# Mutating a minibinder against a SnoaL-like protein

The target was a SnoaL-like domain-containing protein from Erythrobacteraceae.

Target sequence: MSFDPEKTALAYLECVRALDTKAMLGYFAEGAKIWLPGQGWMEPSQLAALLDGARSLLVDGIRFTHQGTLIDGNNVVVMTACDSPLIRGGSYVNDFCFVFTFDEDGKIARMREYTDSGPAVAAFHS

Starting binder sequence: MITKEELDRLFFRIQILRRAVEDAKAEGPESGFTPKQTERLSDLADFLQAEYQRLLAEYKRAQ

The predicted pose of the binder on its target:
């Protein structure tokens, strides 16, 4: 059985947009690791907790705009931007490069999120 | 004609891709990338760098 790596990666990001952290966790393989700037390596449940904590600060989750994808075997690079309205006013604006490594069952075995942590700190620590 | 904002965004993406290449090299097999996959990602970054330089020169001439 095959899967569509790009479609799967984009569906994962839609869970992040919707802050549907239970559905989001379903994309990860057992033992998967996530890397975030400033945080380092973590378990998917720790990412879910971070997103759950941000829920009350966002009007409509993290609104990604897809800007490009590179697929190389089991590795997928997805480039996005966001402009995500904040409850307090203004927006969380950033650019992202997500690097996904999928296993043969189509689950995320590893993910790295490359982004500018400055805007994230400003949006979520003020 | 490309805008300053589009140029800056392209530059940022190049820097991110180069960081991903550096991380893959540093982690070796645990990165999830084979050496050939890391090389192809590096080639993409090099290609985008060349495109950026060309577009930057074009932008400067239009100023």
């Amino acid at each position: 059985m095959s899967f569509d790596p790009e479609k799967t990666a984009l569906a994962y990001l839609e869970c992040v947009r919707a802050l549907d952290t239970k559905a989001m966790l379903g994309y990860f393989a057992e033992g998967a690791k996530i890397w975030l700037p400033g945080q380092g390596w973590m378990e998917p449940s720790q990412l879910a907790a971070l997103l759950d904590g941000a829920r009350s600060l966002l009007v409509d989750g993290i609104r990604f705009t897809h800007q490009g994808t590179l697929i190389d075997g089991n590795n997928v690079v997805v480039m996005t931007a966001c402009d995500s309205p904040l409850i307090r006013g203004g927006s969380y604006v950033n650019d992202f490069c997500f690097v996904f490594t999928f296993d043969e069952d189509g689950k995320i075995a590893r993910m790295r999120e490359y982004t500018d942590s400055g805007p994230a700190v400003a949006a979520f620590h003020s | 004609m490309i805008t300053k904002e589009e140029l800056d965004r392209l530059f940022f993406r190049i820097q991110i891709l180069r960081r991903a290449v550096e991380d893959a090299k540093a982690e070796g097999p645990e990165s999830g990338f084979t050496p050939k996959q890391t090389e192809r990602l590096s080639d993409l970054a090099d290609f985008l760098q060349a495109e950026y330089q060309r577009l930057l020169a074009e932008y400067k001439r239009a100023q």

All structures and binding effects described here were computed, and none was measured.

## 1. Isoleucine 16 to valine

The first mutation, isoleucine 16 to valine, lay in the binder's first helix, where Ile16 rested against target Cys97 and Tyr114. It was predicted to improve binding greatly, and the variant became the parent sequence. Val16 kept both contacts, and binder Phe12 gained one with target Phe96. The smaller hydrophobic side chain may have let the helix settle more comfortably against the target's strands.

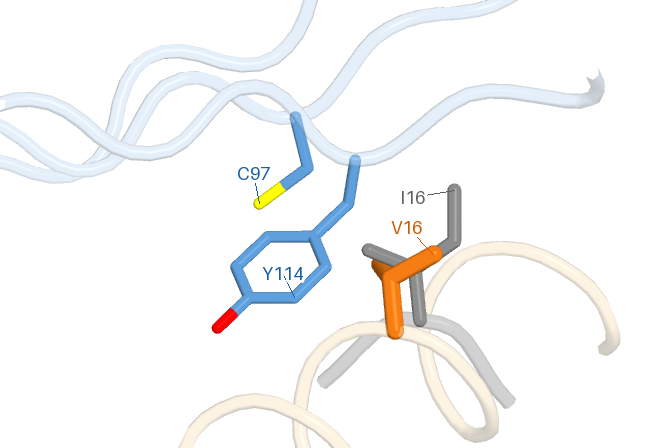
Isoleucine 16 to valine beside target Cys97 and Tyr114, with the old side chain gray, the new one orange and target residues blue. Each close-up shows one of several predicted models, with close polar atoms joined by dashes; the discussion ignores those that don't recur across predictions.

## 2. Arginine 9 to lysine

Arg9, in the binder's first helix, formed a salt bridge with target Asp95. With arginine 9 to lysine, computed binding went up, and the mutation was carried forward. Lys9 preserved the bridge and also touched target Gln67. Binder Val16 reached target Met79, while binder Arg13 lost its hydrogen bond to Gln67. Lysine probably supplied the same charge in a slimmer, more easily fitted form.

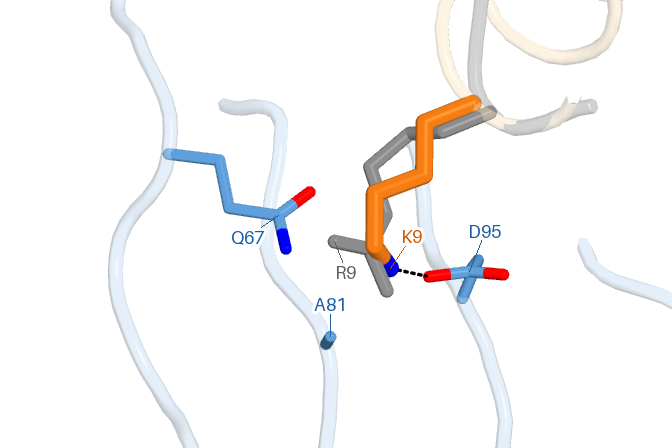
Arginine 9 to lysine, with target Gln67, Ala81 and Asp95.

## 3. Phenylalanine 12 to asparagine

Phenylalanine 12 to asparagine replaced a first-helix ring that lay against target Asp95 and Phe96. The variant was expected to be a much weaker binder and was set aside. It could not be placed reliably on the target. This parent sequence may have depended on packing that a small polar amide could not supply.

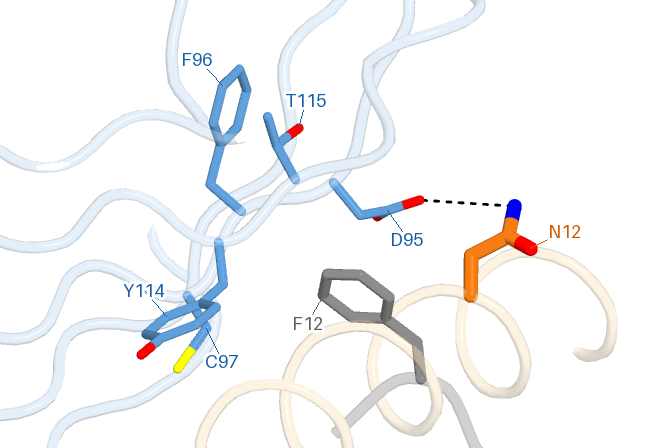
Phenylalanine 12 to asparagine, with target Asp95, Phe96 and Cys97.

## 4. Glutamine 37 to threonine

In the binder's second helix, Gln37 touched target Asp72 and hydrogen-bonded to its backbone and to target Asn75. Glutamine 37 to threonine was computed to be strongly unfavorable and was dropped. No dependable binding arrangement emerged. Threonine is polar too, but was probably too short to reach the same partners.

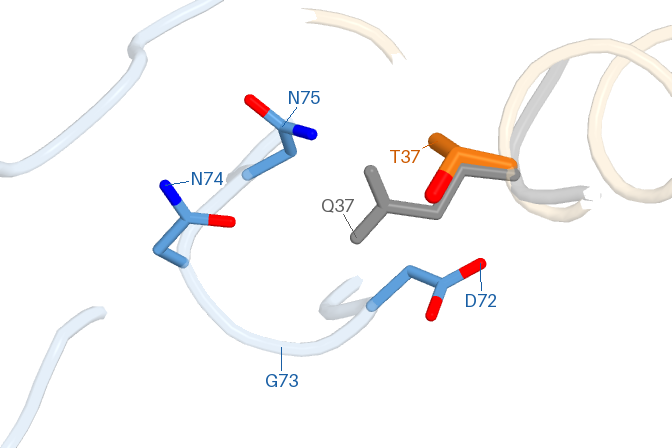
Glutamine 37 to threonine, overlaid on the parent's pose near target Asp72, Asn74 and Asn75.

## 5. Arginine 40 to methionine

Arginine 40 to methionine altered a second-helix residue that made a salt bridge with target Asp72. The modelled interface deteriorated sharply, so the parent sequence stood. The variant's position on the target was uncertain. Methionine is long but uncharged, and the bridge it could not form may have mattered in this parent's arrangement.

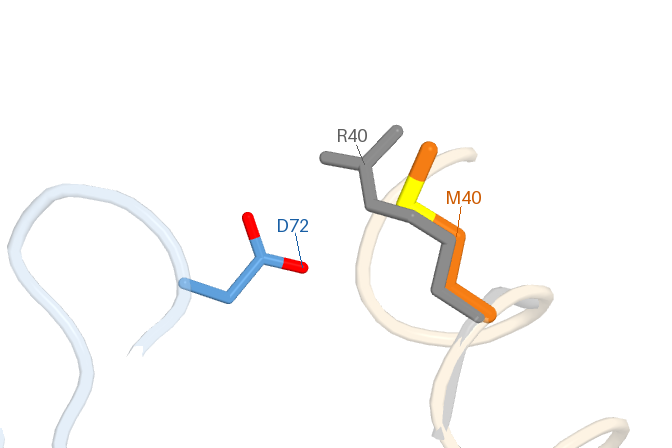
Arginine 40 to methionine, overlaid on the parent's pose beside target Asp72.

## 6. Valine 16 to tryptophan

Binder Val16 sat against target Met79, Cys97 and Tyr114. Valine 16 to tryptophan left predicted binding about the same and was not adopted. The large ring gave up Met79, kept Cys97 and Tyr114, and spread onto target Asp95, Phe96 and Thr115. Binder Gly32 gained a backbone hydrogen bond to target Asn74, but binder Phe12 lost Asp95 and Phe96, and binder Lys9 lost target Gln67. Tryptophan seemed largely to take over surface that its neighbor had already covered.

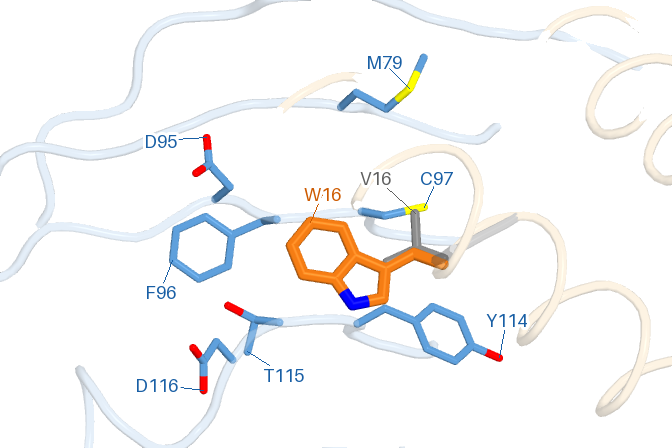
Valine 16 to tryptophan, with target Met79, Asp95, Phe96, Cys97, Tyr114 and Thr115.

## 7. Phenylalanine 33 to serine

From the loop between the binder's helices, Phe33 leaned on target Asn75 and Val99. Computed binding went down steeply with phenylalanine 33 to serine, and the mutation was discarded. The prediction settled on no trustworthy complex. Small, polar serine presumably left the hydrophobic surface of Val99 uncovered.

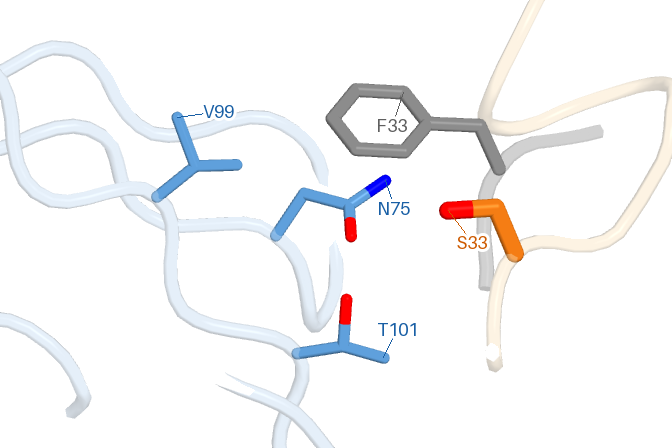
Phenylalanine 33 to serine, with target Asn75, Val99 and Thr101.

## 8. Glycine 32 to asparagine

Glycine 32 to asparagine added a side chain where the binder's loop backbone hydrogen-bonded to target Asn75. It was predicted to impair binding severely and was not kept. The variant lacked a well-defined placement. Glycine permits tight turns and close approaches, so asparagine may have distorted the loop or crowded the target.

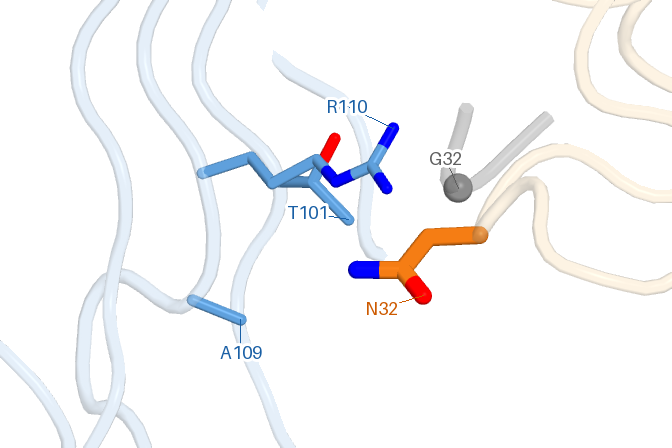
Glycine 32 to asparagine, with target Thr101, Ala109 and Arg110.

## 9. Glutamate 27 to glutamine

Glu27, late in the binder's first helix, formed salt bridges with target Arg110 and Arg112. The variant carrying glutamate 27 to glutamine was expected to be a far weaker binder, leaving the parent sequence in place. It could not be positioned with confidence. Because glutamine has nearly the same shape, the missing charge was the likeliest cause in this parent.

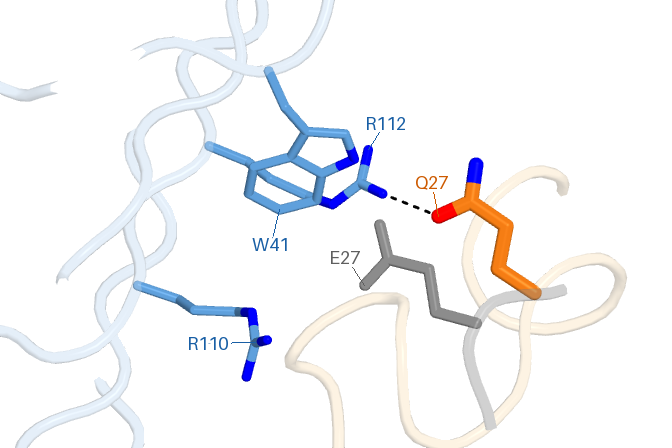
Glutamate 27 to glutamine, with target Trp41, Arg110 and Arg112.

## 10. Aspartate 23 to glutamate

Binder Asp23, in the first helix, nestled against target Arg112 and Tyr114, forming a salt bridge with the former and a hydrogen bond with the latter. Aspartate 23 to glutamate was computed to be highly unfavorable and was rejected. No reliable complex was obtained. The charge was unchanged, which suggested that the extra methylene pushed the carboxylate out of register with its partners.

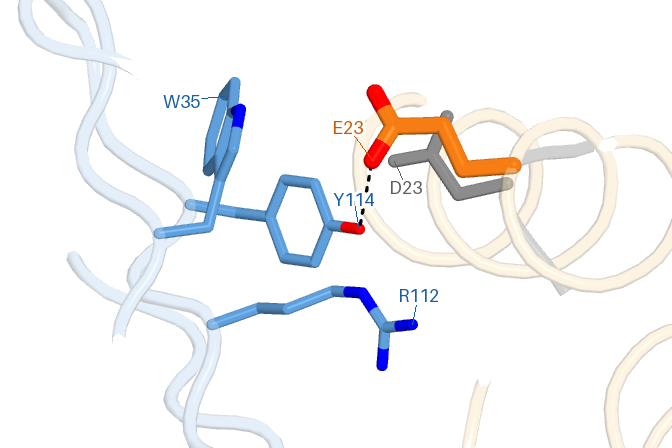
Aspartate 23 to glutamate, with target Trp35, Arg112 and Tyr114.

## 11. Glutamate 27 to phenylalanine

Glutamate 27 to phenylalanine put an aromatic ring in place of the binder acid that paired with target Arg110 and Arg112. The modelled interface deteriorated greatly, and the parent sequence was retained. How the variant would sit remained unresolved. Aromatic rings can stack with arginine, but here that apparently could not substitute for the salt bridges.

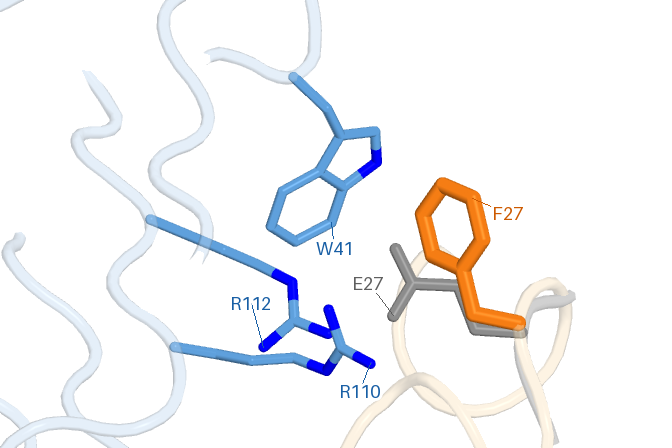
Glutamate 27 to phenylalanine, with target Trp41, Arg110 and Arg112.

## 12. Phenylalanine 33 to leucine

Phenylalanine 33 to leucine changed the binder loop residue touching target Asn75 and Val99. The mutation was predicted to improve binding, and this variant became the parent sequence. Leu33 kept only Val99, and the binder shifted on the target. Binder Phe12 moved from target Asp95 and Phe96 to Asp116, binder Arg13 picked up Asp95, binder Val16 picked up Phe96, and binder Lys9 left target Gln67. Unlike serine, leucine preserved hydrophobic contact, and its smaller size may have allowed a better overall fit.

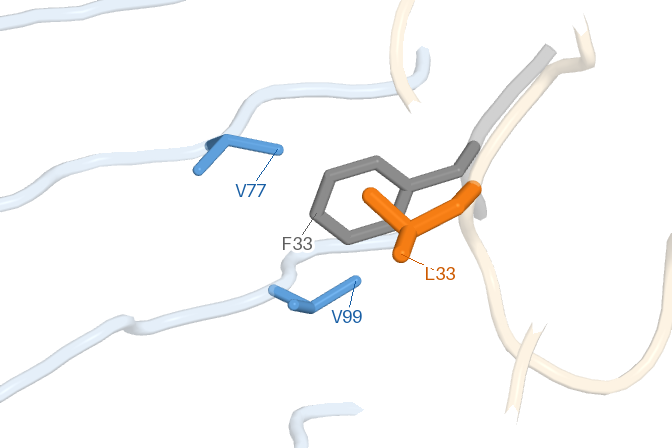
Phenylalanine 33 to leucine near target Val77 and Val99, with the old binder overlaid on the new pose.

## 13. Glutamate 27 to isoleucine

In the new parent sequence, binder Glu27 bridged only to target Arg112. Glutamate 27 to isoleucine was computed to be roughly neutral and was not carried forward. Ile27 merely grazed Arg112, and binder Glu30 lost its backbone hydrogen bond to that residue, while binder Arg13 regained a hydrogen bond to target Gln67. The shifted binder may have relied less on this charge, although glutamine and phenylalanine were not retested.

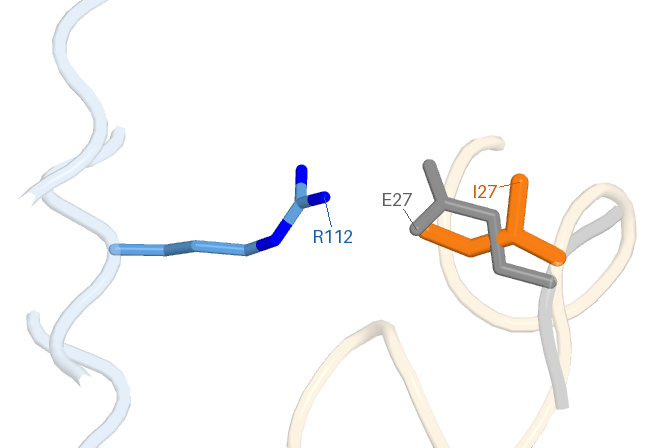
Glutamate 27 to isoleucine, beside target Arg112.

## 14. Alanine 20 to glycine

The methyl group of Ala20, in the binder's first helix, rested on target Tyr114. With alanine 20 to glycine, computed binding went down a long way, and alanine stayed. Gly20 hardly reached Tyr114, binder Val16 lost target Phe96, and binder Glu30 lost its backbone hydrogen bond to target Arg112. Glycine probably left a gap and also made the helix less stable.

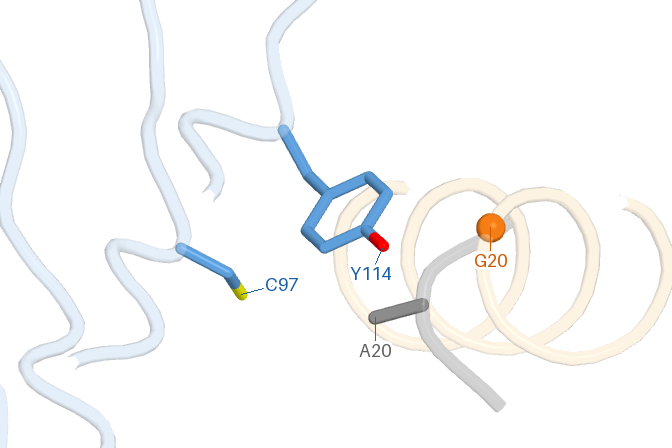
Alanine 20 to glycine, with target Cys97 and Tyr114.

## 15. Phenylalanine 12 to asparagine and arginine 40 to glutamate

This variant combined phenylalanine 12 to asparagine with arginine 40 to glutamate. By then, binder Phe12 touched target Asp116, and binder Arg40 lay against target Leu70 without its earlier bridge to Asp72. The variant was expected to be a stronger binder, and both mutations entered the parent sequence.

Asn12 only brushed target Asp95 and Asp116, while Glu40 kept the Leu70 contact. Binder Lys9 gained target Val93, and binder Val16 gained Asp95. Neither mutation could be credited separately. Replacing either residue had been very costly in an earlier parent, so the intervening shift may have relieved both of their old roles.

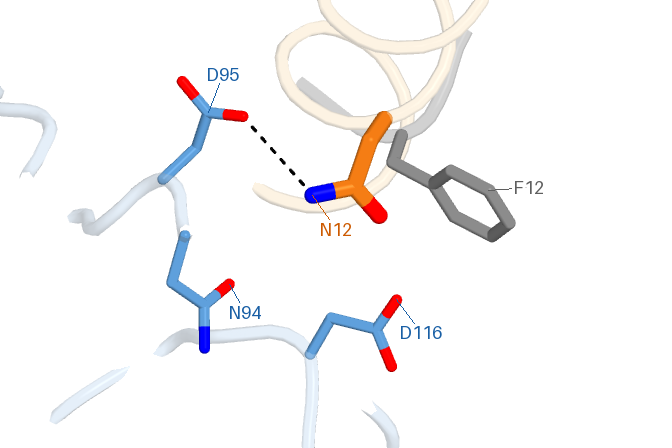
Phenylalanine 12 to asparagine, one of the paired mutations, with target Asn94, Asp95 and Asp116.

## 16. Glutamate 30 to aspartate

Glu30, in the binder's loop, made backbone hydrogen bonds to target Arg110 and Arg112 and a salt bridge with Arg110. After glutamate 30 to aspartate, the modelled interface was about as good as before, and the parent sequence remained. Asp30 lost the bridge but kept the hydrogen bonds, suggesting that the backbone did most of the work here.

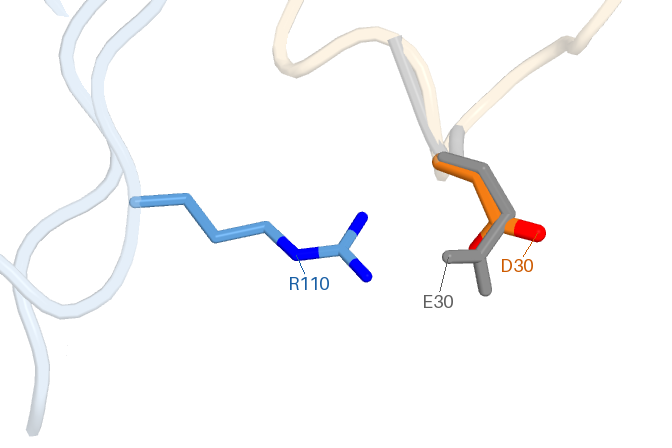
Glutamate 30 to aspartate, beside target Arg110.

## 17. Glutamate 27 to lysine and glutamate 40 to aspartate

Glutamate 27 to lysine came together with glutamate 40 to aspartate. Binder Glu27 had bridged to target Arg112, and binder Glu40 had touched target Leu70. The pair was predicted to impair binding and was dropped.

Lys27 lay against Arg112, bringing positive charges together, while Asp40 still touched Leu70. Binder Leu41 gained target Val77, but binder Lys9 lost target Val93 and binder Gly32 lost its backbone hydrogen bond to target Asn75. Repulsion was a plausible cause, though the two mutations were not tested apart.

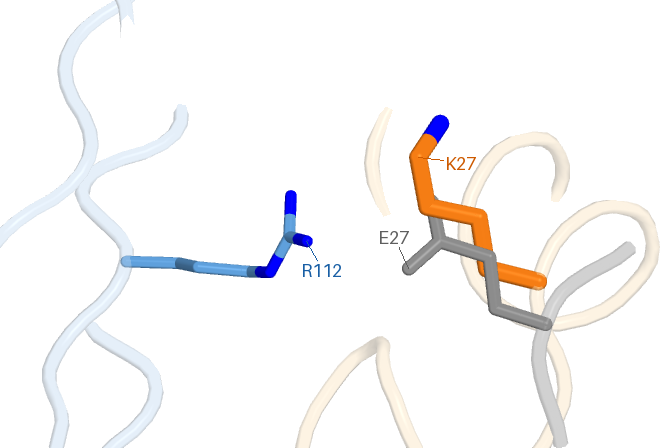
Glutamate 27 to lysine, one of the paired mutations, beside target Arg112.

## 18. Valine 16 to glutamate

Binder Val16 now contacted target Asp95, Phe96, Cys97, Tyr114 and Thr115. Valine 16 to glutamate was computed to be very unfavorable, so valine was retained. No credible bound arrangement was found. Isoleucine, valine and tryptophan had all offered nonpolar surface, whereas glutamate would probably have buried a negative charge close to Asp95.

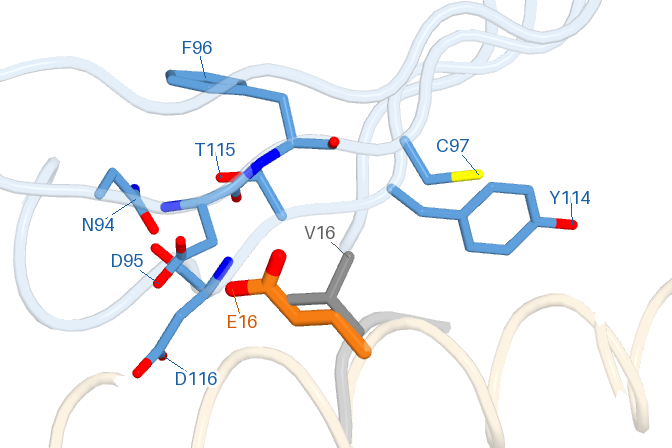
Valine 16 to glutamate, overlaid on the parent's pose among target Asp95, Phe96, Cys97, Tyr114 and Thr115.

## 19. Arginine 19 to histidine

Arg19, in the binder's first helix, lay along target Tyr114. Arginine 19 to histidine made little difference to computed binding and was not adopted. His19 kept Tyr114 and added target Trp35. Either side chain seemed able to cover the tyrosine, and the added contact brought no evident benefit.

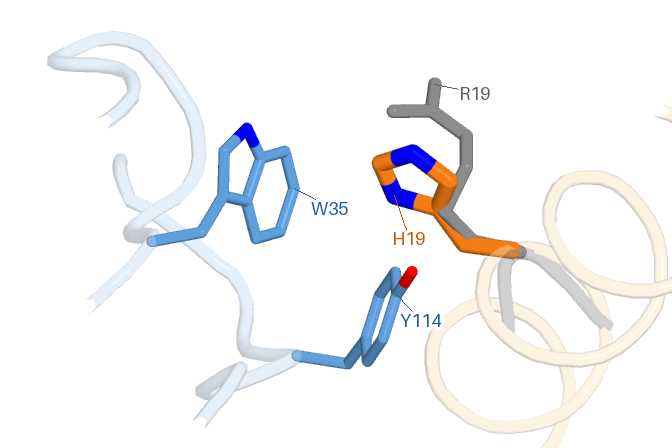
Arginine 19 to histidine, with target Trp35 and Tyr114.

## The resulting design

The best design overall was variant 15, which differed from the start at Lys9, Asn12, Val16, Leu33 and Glu40. Its interface was modelled with confidence, and it was expected to be a much stronger binder than the starting design.

Final binder sequence: MITKEELDKLFNRIQVLRRAVEDAKAEGPESGLTPKQTEELSDLADFLQAEYQRLLAEYKRAQ

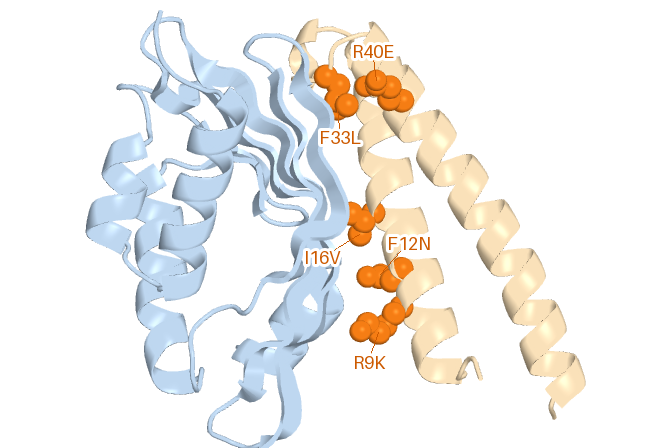
The whole final complex, with the target pale blue, the binder pale orange and side chains that differ from the start shown as orange spheres.

## What the target wanted from a binder

The predictions favored compact hydrophobic side chains against the target's strands: binder Val16 at target Phe96, Cys97 and Tyr114, binder Ala20 at Tyr114, and binder Leu33 at target Val99. Extra bulk at position 16 gained nothing, while a charge there, glycine at 20 or serine at 33 was very costly. Binder Leu17, Leu41 and Leu44 covered target Met79 but were never varied.

Among polar contacts, the predictions favored exact reach: binder Asp23 for target Arg112 and Tyr114, and binder Gln37 for the region around target Asp72 and Asn75. They also favored lysine over arginine at binder position 9, and glycine at 32 in a loop whose backbone bonded to target Asn75, Arg110 and Arg112. Glutamate was the safest choice at binder position 27, with positive charge probably best avoided there.

Binder positions 19 and 30 tolerated the substitutions tried. The predicted needs at 12, 27 and 40 appeared to depend on how the binder sat, so preferences there were worth retesting whenever it moved.